Our target is uL18, a protein of the large ribosomal subunit from Geobacter metallireducens. The site we are looking at is a mostly helical face, where a nonpolar patch is bordered by charged and polar side chains.

Here is the target: MSPLAQKKVAHLKRKTRVRKKIRGTTDRPRLNVYKSARHIYAQIIDDVTGVTLVSASTVQDESDALKYTGNVEAAKCVGAMVAKKALEKNITSVVFDRNGFLYHGRVKALADSARENGLSF

And here is our starting point, a three-helix minibinder of 73 residues: PKISFDEAFNLYIKLMVVMQRGPSYKEIKKAYRIVKRLIKKVEEGDEQKHKILARILKRMAKKIKKRIEEAKQ

Computed backbone of the complex, before any changes:
Amino acid sequence: MSPLAQKKVAHLKRKTRVRKKIRGTTDRPRLNVYKSARHIYAQIIDDVTGVTLVSASTVQDESDALKYTGNVEAAKCVGAMVAKKALEKNITSVVFDRNGFLYHGRVKALADSARENGLSF
Amino acid sequence: PKISFDEAFNLYIKLMVVMQRGPSYKEIKKAYRIVKRLIKKVEEGDEQKHKILARILKRMAKKIKKRIEEAKQ
Repeated sequence: MSPLAQKKVAHLKRKTRVRKKIRGTTDRPRLNVYKSARHIYAQIIDDVTGVTLVSASTVQDESDALKYTGNVEAAKCVGAMVAKKALEKNITSVVFDRNGFLYHGRVKALADSARENGLSF
Repeated sequence: PKISFDEAFNLYIKLMVVMQRGPSYKEIKKAYRIVKRLIKKVEEGDEQKHKILARILKRMAKKIKKRIEEAKQ
């Protein structure tokens, strides 16, 4: 394949890349993260079956640790909580999906915490 | 009796938050005692998740111990 043909294919893939989904498998499910102004959510999804295996969020998980919902500290708690629930189901290896959000701030804090608390990705 | 994994990990998360929020010296010392006791209880479990949690708790204990020693200076 010529360099020009490869460059043209790369340009077309770039145009559609925003819509491409990261897919997990049964053996390595997808850790999906999404956030709103006040809350952050994490799910581990088996993309083969379409089933959500575990979830954690600043909305769902009531404890003194989650009284503050819109900051980096709360994101670290959600990361630890999703890791806890994953370990209870013997899930340790995931594919991380930032769901189009930038990898910094609350999203990075959640991912770093999940990794520190037993998930591999 | 043994502590459940759920109870142990939830207590760990609570301690993690306390240690991140600028705890007092009294709170740091209390957290250290709780973590040391929790490690002992979690190590009674024989599943992989207990081994992982025990490792996480030992890492926290080392960090807390250093903070206690620094506060004594």

Every structure and binding outcome here is predicted, and none is measured.

At the start, the binder's first helix lies along the site. Its Ile13 and Met16 cover the target's Cys77, Ala80 and Met81, while its Asp6, Phe9 and Asn10 gather around target Lys84. The third helix reaches target Leu87, Glu116 and Asn117. Mutations are always in the binder, and each design builds on the best so far, which we call the current lead.

## Design 1

We begin with Asn10 to Trp, Lys14 to Arg, Arg21 to Tyr and Lys49 to Ile. Asn10 hydrogen-bonds to target Lys84, and Arg21, in the loop after the first helix, meets target Tyr68 and Glu73. Lys14 has no steady partner, and Lys49 grazes target Leu87 and Glu88.

The modelled interface deteriorates sharply, and the binder can no longer be placed reliably. Replacing polar contacts with bulky rings may be responsible, but we cannot separate the mutations. We keep the starting design.

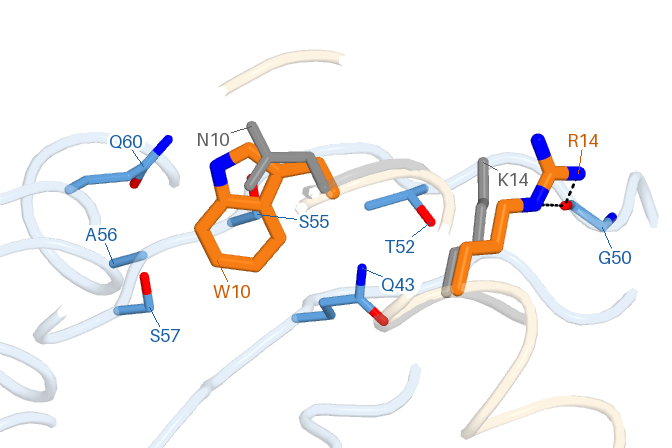
Asn10 to Trp and Lys14 to Arg, with the old binder laid onto the new pose: old side chains are gray, new ones orange, and target residues, including Gln43, Thr52 and Ser55, blue. Throughout, dashed lines are the polar contacts of just the one model drawn; the text goes by what most predictions agree on, which may be fewer bonds.

## Design 2

Next comes Gln20 to Met, at the end of the first helix. The glutamine only brushes target Glu73 and Lys76.

This mutation is predicted to stabilize the complex greatly, and the design becomes the current lead. Met20 settles against both target residues. Charged side chains have nonpolar stems, and a flexible methionine probably covers those stems better than a polar amide does.

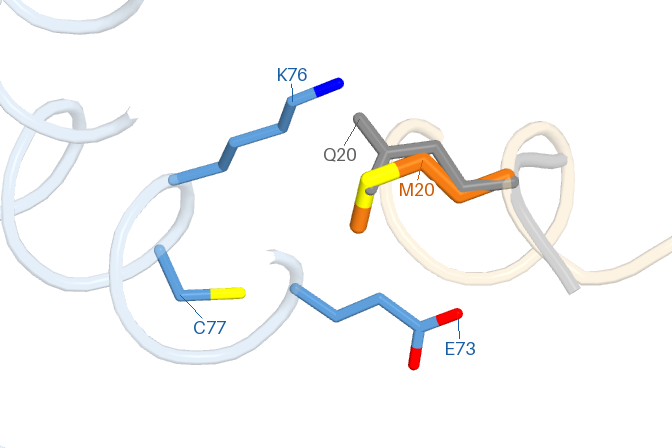
Gln20 to Met, beside target Glu73, Lys76 and Cys77.

## Design 3

On the third helix we have Lys63 to Arg. The lysine makes no lasting contact with the target.

The modelled interface is about as good as before, so the current lead stays. Arg63 just reaches target Glu116. Elsewhere, binder Arg21 trades its salt bridge to target Glu73 for contacts with target Asp64, which suggests that this bridge is replaceable.

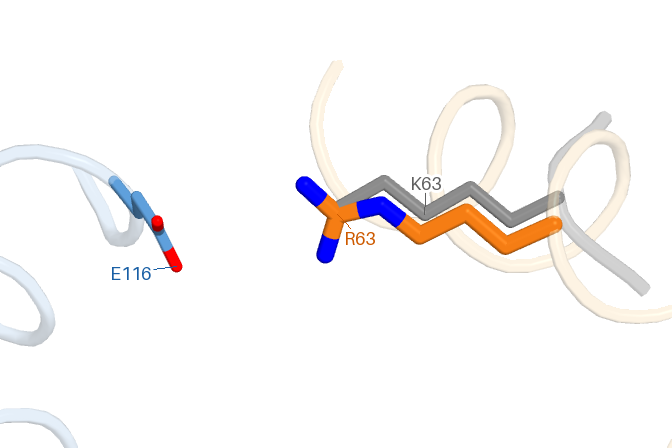
Lys63 to Arg, with target Glu116.

## Design 4

Now take Arg21 to Leu with Ile56 to Leu. Arg21 pairs with target Glu73, and Ile56, on the third helix, rests against target Asn117.

Together they are predicted to destabilize the complex severely, and neither is kept. Leu21 lies against target Tyr68 and Leu56 still meets Asn117, but binder Asn10 loses its hydrogen bond to target Lys84, and binder Tyr12 its packing against Asn117. Losses this scattered suggest that the binder shifts, through either mutation or both.

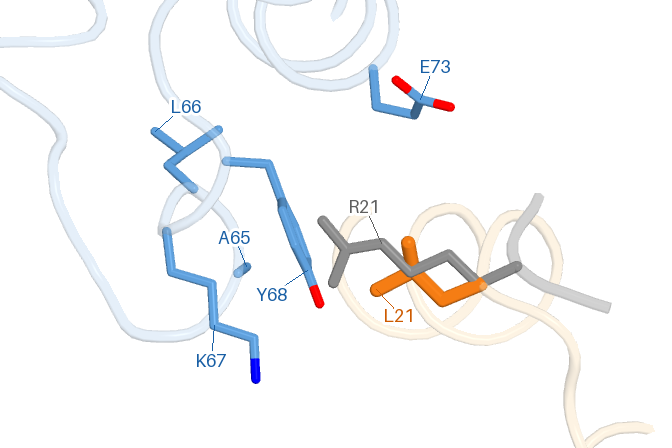
Arg21 to Leu, near target Ala65, Tyr68 and Glu73.

## Design 5

Here the mutations are Lys14 to Arg on the first helix and Val35 to Leu on the second. Neither original residue holds on to the target.

The modelled interface deteriorates markedly, and we discard both. Arg14 gains a salt bridge to target Asp64, while binder Arg21 loses its own to target Glu73. That exchange hardly explains so large a drop. Leu35 might disturb the binder's own packing, but its effect is not isolated.

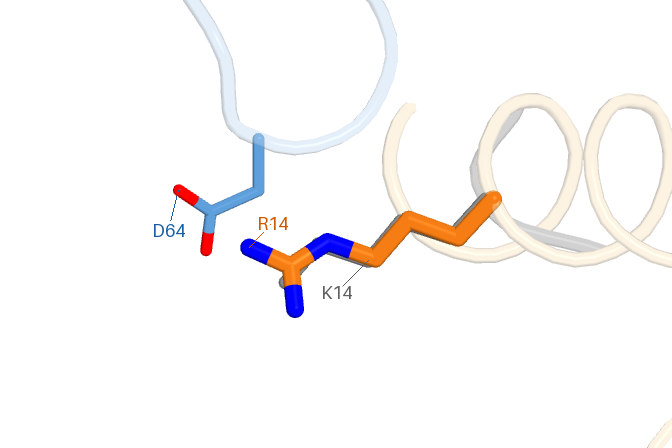
Lys14 to Arg, with target Asp64.

## Design 6

This design combines Asn10 to Asp, Lys36 to Leu, Glu44 to Lys and Lys63 to Arg. Of the original residues, only Asn10 engages the target, through its hydrogen bond to Lys84. Positions 36 and 44 sit on the second helix.

We see a slight improvement in the modelled interface, and all four mutations carry forward. Asp10 forms a salt bridge with Lys84, and Arg63 skims target Glu116. The new charge pair is a plausible reason, although the gain belongs to the whole set.

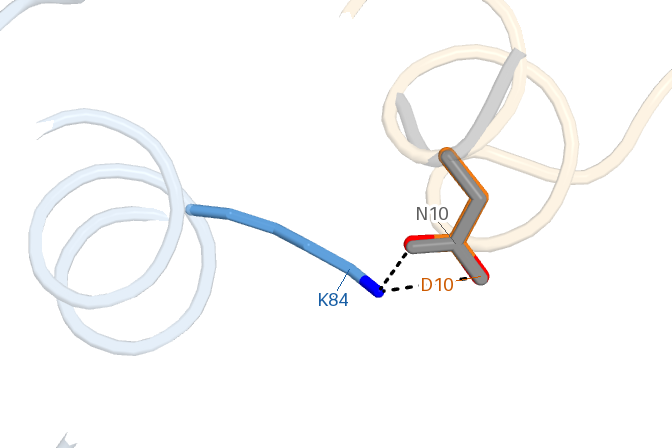
Asn10 to Asp, beside target Lys84.

## Design 7

Now consider Asp10 to Asn, Tyr12 to Lys, Arg21 to Lys and Leu36 to Lys. Asp10 pairs with target Lys84, and Tyr12 both leans on and hydrogen-bonds to target Asn117. Arg21 reaches the target's Glu73 and Ala65 backbone, while Leu36 has no target partner.

The combination is predicted to destabilize the complex, so the current lead stands. Asn10 and Lys12 hydrogen-bond to the same partners, and Lys21 moves against target Tyr68. The tyrosine's packing is gone, however, as is binder Ile13's contact with target Met81. Losing the aromatic ring may loosen the fit.

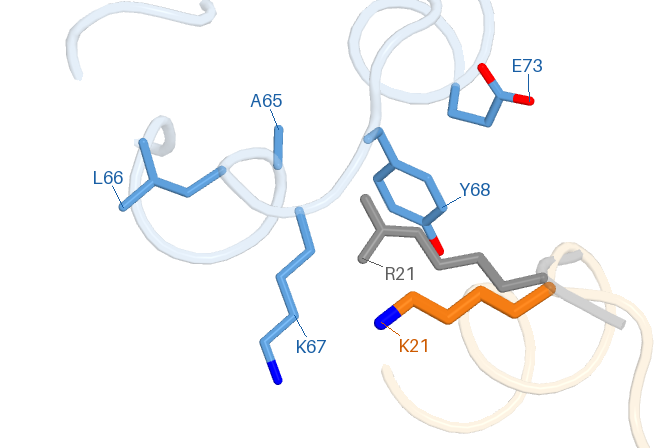
Arg21 to Lys, near target Ala65, Tyr68 and Glu73.

## Design 8

Here we have Asp6 to Ser and Lys30 to Arg. Asp6 lies against target Lys84 and forms a salt bridge with it, but also sits near the negative charge of target Glu88. Lys30, on the second helix, makes no steady contact.

The modelled interface improves, giving us a new current lead with both mutations. Ser6 hydrogen-bonds to Lys84, and Arg30 stays off the target. The likely explanation is that a neutral serine keeps a polar link to the lysine while removing the repulsion from Glu88.

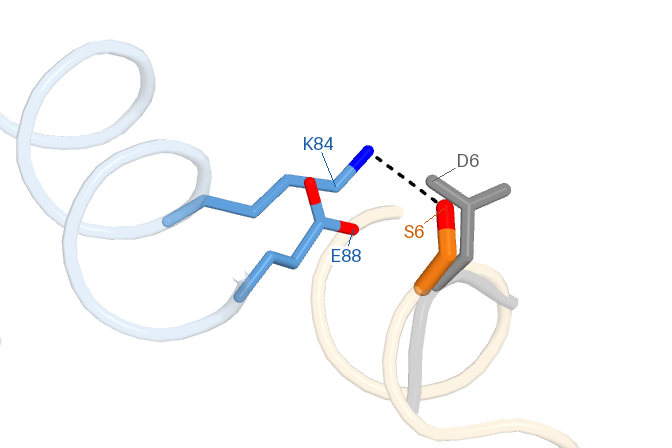
Asp6 to Ser, with target Lys84 and Glu88.

## Design 9

Next are Phe5 to His, Phe9 to Glu, Arg21 to Phe and Ile56 to Asn. Phe5 covers target Leu87 and Glu88, and Phe9 lies along target Lys84. Arg21 pairs with target Glu73, and Ile56 touches target Asn117.

Strong destabilization is predicted, with no dependable arrangement of the complex, and we drop the set. Three nonpolar side chains become polar at once, which probably removes much of the surface that benefits from being buried.

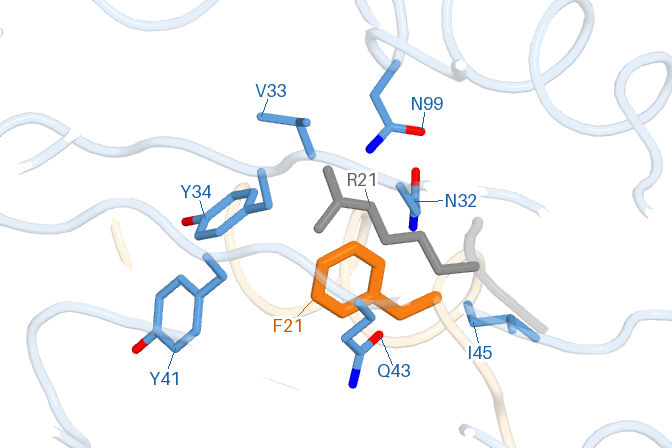
Arg21 to Phe, with the old binder laid onto the new pose and target residues including Asn32, Tyr34 and Tyr41.

## Design 10

What about Met20 to Ala on its own? In the current lead, the methionine rests on target Glu73.

The modelled interface deteriorates, so methionine stays. Ala20 makes no steady contact. Binder Met16 also comes away from target Cys77 and Ala80, and binder Val17 from target Ala65. Since both alanine and the longer but polar glutamine fare worse than methionine, this position seems to need reach as well as nonpolar character.

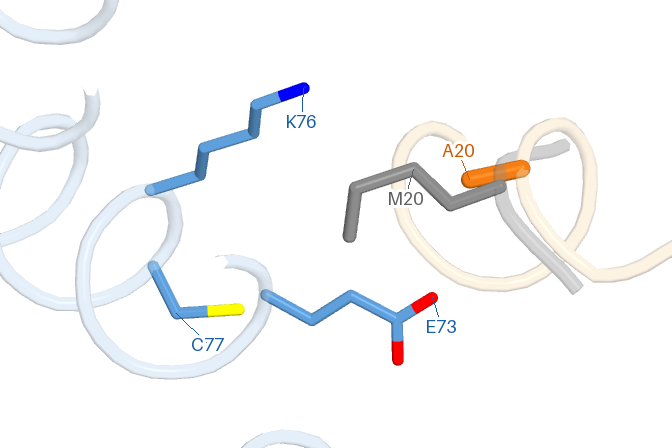
Met20 to Ala, near target Glu73, Lys76 and Cys77.

## Design 11

We now see Arg21 to Lys by itself. The arginine forms a salt bridge with target Glu73.

Predicted stability is essentially unchanged, and we retain the current lead. Lys21 gives up the bridge, instead lying against target Tyr68 and hydrogen-bonding to it, which may compensate. This suggests that the decline in design 7 owes more to its other mutations.

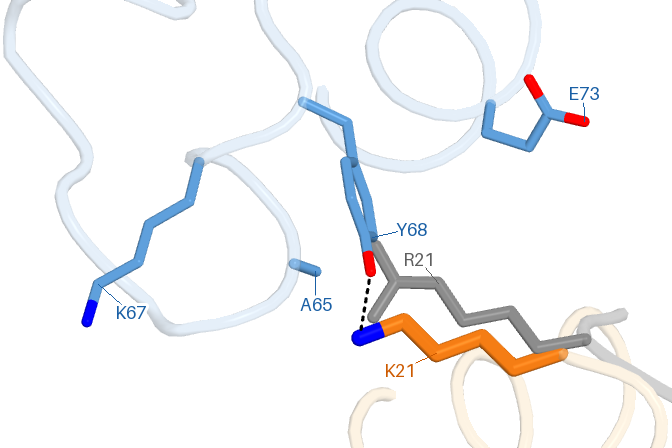
Arg21 to Lys, with target Ala65, Lys67, Tyr68 and Glu73.

## Design 12

This one brings Ser6 to Tyr, Met20 to Asp, Lys49 to Trp and Ile56 to Gln. In that order, the original residues contact the target's Lys84, Glu73, Leu87 and Asn117.

The modelled interface deteriorates drastically, leaving no trustworthy pose, and nothing is kept. Asp20 would put a negative charge beside Glu73, and the large rings could crowd the other end of the site. Either could contribute.

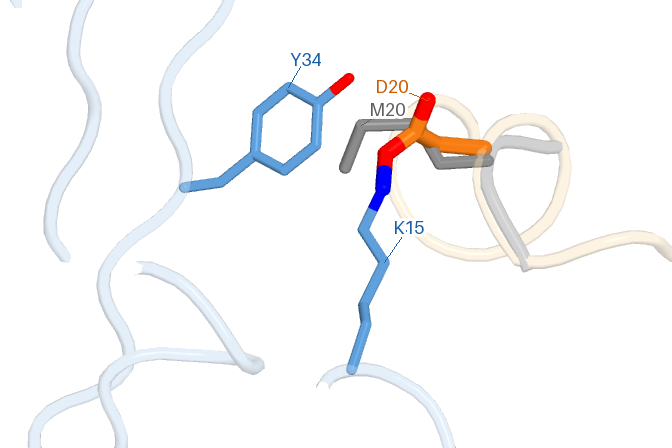
Met20 to Asp, with the old binder laid onto the new pose and target Lys15 and Tyr34.

## Design 13

Back on the first helix, the mutation is Val17 to Trp. The valine touches Ala65, in a loop of the target.

The modelled interface holds about level, and valine stays. Trp17 keeps the Ala65 contact and spreads onto target Asp64 and Glu73. There appears to be room for a large ring here, but touching more of this acidic edge brings no evident benefit.

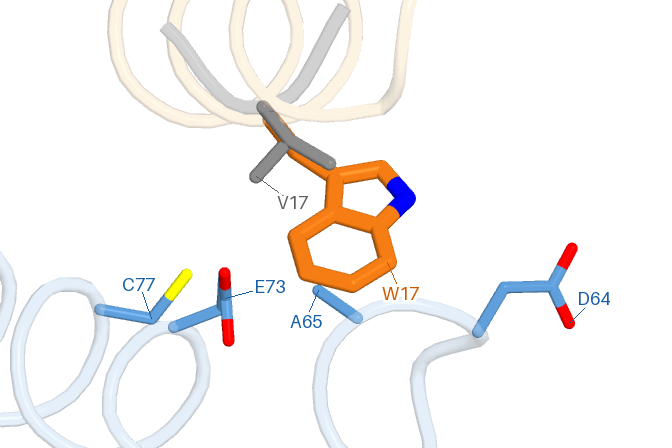
Val17 to Trp, among target Asp64, Ala65, Glu73 and Cys77.

## Design 14

Four positions now return to their starting residues: Asp10 to Asn, Arg30 to Lys, Lys44 to Glu and Arg63 to Lys. Asp10 pairs with target Lys84, Arg63 grazes target Glu116, and the others are off the interface.

The predicted stability hardly moves, so the current lead remains. Asn10 hydrogen-bonds to Lys84, apparently an adequate substitute for the salt bridge. Arg30 also looks dispensable, which points toward Ser6 as the useful mutation in design 8.

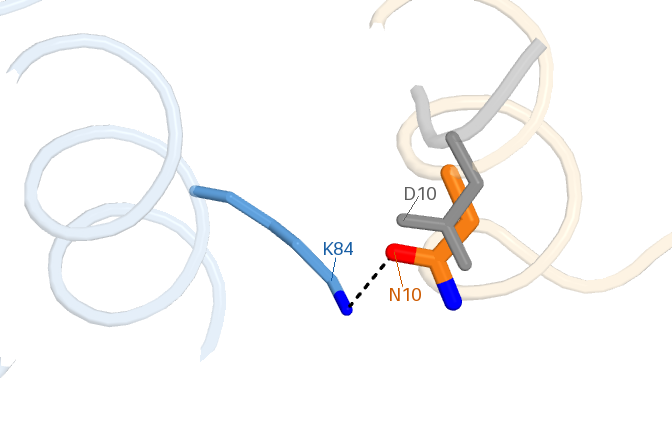
Asp10 to Asn, beside target Lys84.

## Design 15

Here Gly22 to Asn and Lys72 to Glu fall in loops, while Lys62 to Arg and Arg67 to Met fall on the third helix. None of the original residues has a steady target partner.

The modelled interface is no better or worse to speak of, and we leave these behind. The new side chains find no partners either. Binder Val17 and Met20 lose their packing while binder Arg21 gains a salt bridge to target Glu62, so individual contacts can change without moving the outcome.

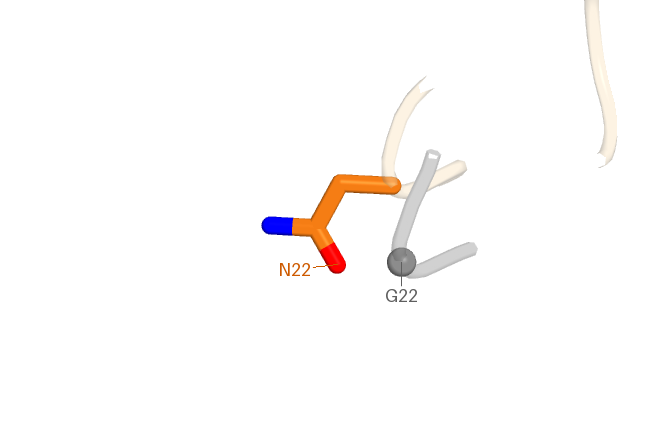
Gly22 to Asn, with no target residue close enough to draw.

## Design 16

Next we have Lys2 to Pro and Gly45 to Asn, both at loop positions without stable target contacts.

They are predicted to leave stability much the same, and are not carried forward. Neither new residue engages the target, although binder Arg21 picks up contacts with target Tyr68. Adding proline and removing glycine both restrict the backbone, which these loops seem to tolerate.

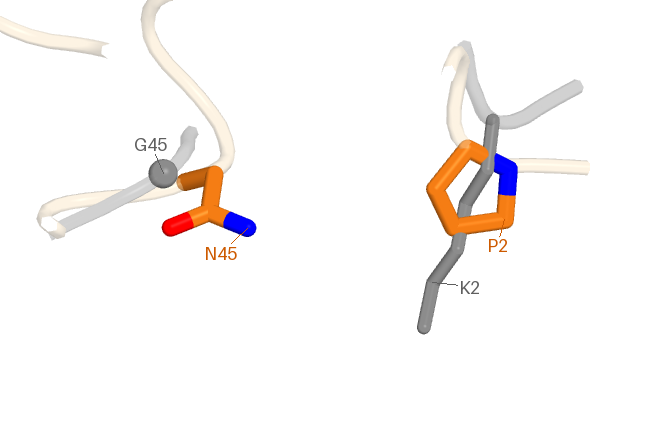
Lys2 to Pro and Gly45 to Asn, with no target residue near enough to show.

## Design 17

Now take Tyr12 to Ser, Met20 to Lys, Lys49 to Arg and Ile52 to Leu. Tyr12 holds target Asn117, Met20 lies on target Glu73, and Lys49 and Ile52 both meet target Leu87.

These mutations are predicted to destabilize the complex heavily, and the current lead stays. No convincing pose emerges. Losing both the tyrosine ring and the nonpolar methionine is a plausible cause, though the mutations near Leu87 may matter too.

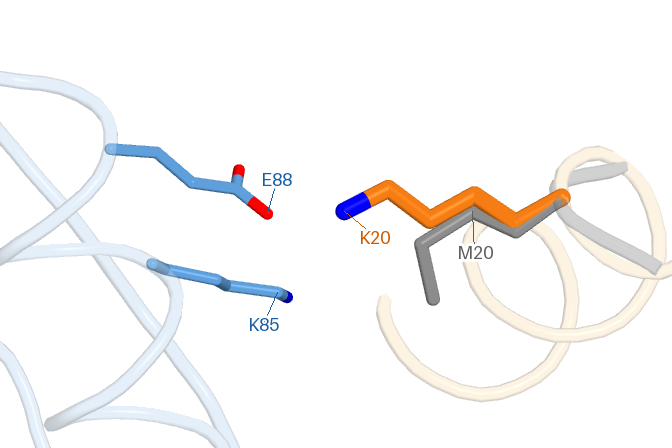
Met20 to Lys, with the old binder laid onto the new pose and target Lys85 and Glu88.

## What the predictions favor

The best design overall is design 8: PKISFSEAFDLYIKLMVVMMRGPSYKEIKRAYRIVLRLIKKVEKGDEQKHKILARILKRMAKRIKKRIEEAKQ

It carries Asp6 to Ser, Asn10 to Asp, Gln20 to Met, Lys30 to Arg, Lys36 to Leu, Glu44 to Lys and Lys63 to Arg. Its interface is confidently modelled and greatly improved over the start.

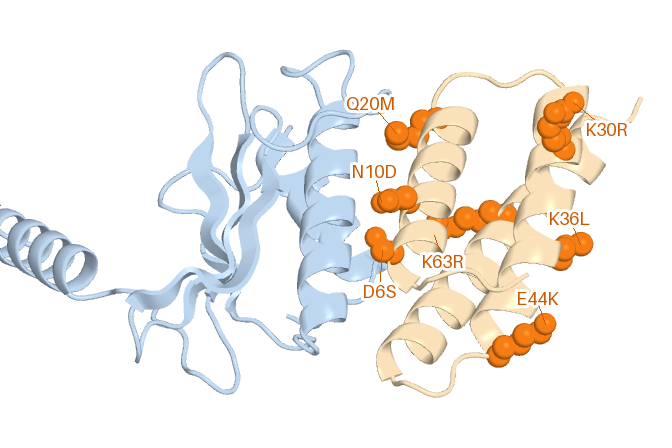
The whole final complex, with the target pale blue, the binder pale orange, and side chains that differ from the start as orange spheres.

So what does this target want? The predictions favor a largely nonpolar face on the first helix: Phe5 on target Leu87, Phe9 along target Lys84, and Ile13 and Met16 over the patch around target Ala80. The third helix supports it with Ile52 on Leu87, Ile56 on target Asn117, and Arg59 bonded to the backbone of target Glu116. Binder Tyr12 offers Asn117 both a ring and a hydrogen bond. None of these positions is tested alone, so their individual importance is inferred.

The clearest preference is for a long, nonpolar side chain at binder position 20, where methionine beats glutamine and alanine. Around target Lys84, the predictions lean toward a small, neutral hydrogen-bonding residue at position 6 and accept Asp or Asn at 10. Position 17 takes Val or Trp, and position 21 takes Arg or Lys. Every design with an uncharged residue at 21 fares far worse, though always alongside other mutations.

Finally, the predictions argue against shortening residue 20, placing acidic groups beside target Glu73 or Glu88, or replacing several of the binder's packing residues with polar ones at once.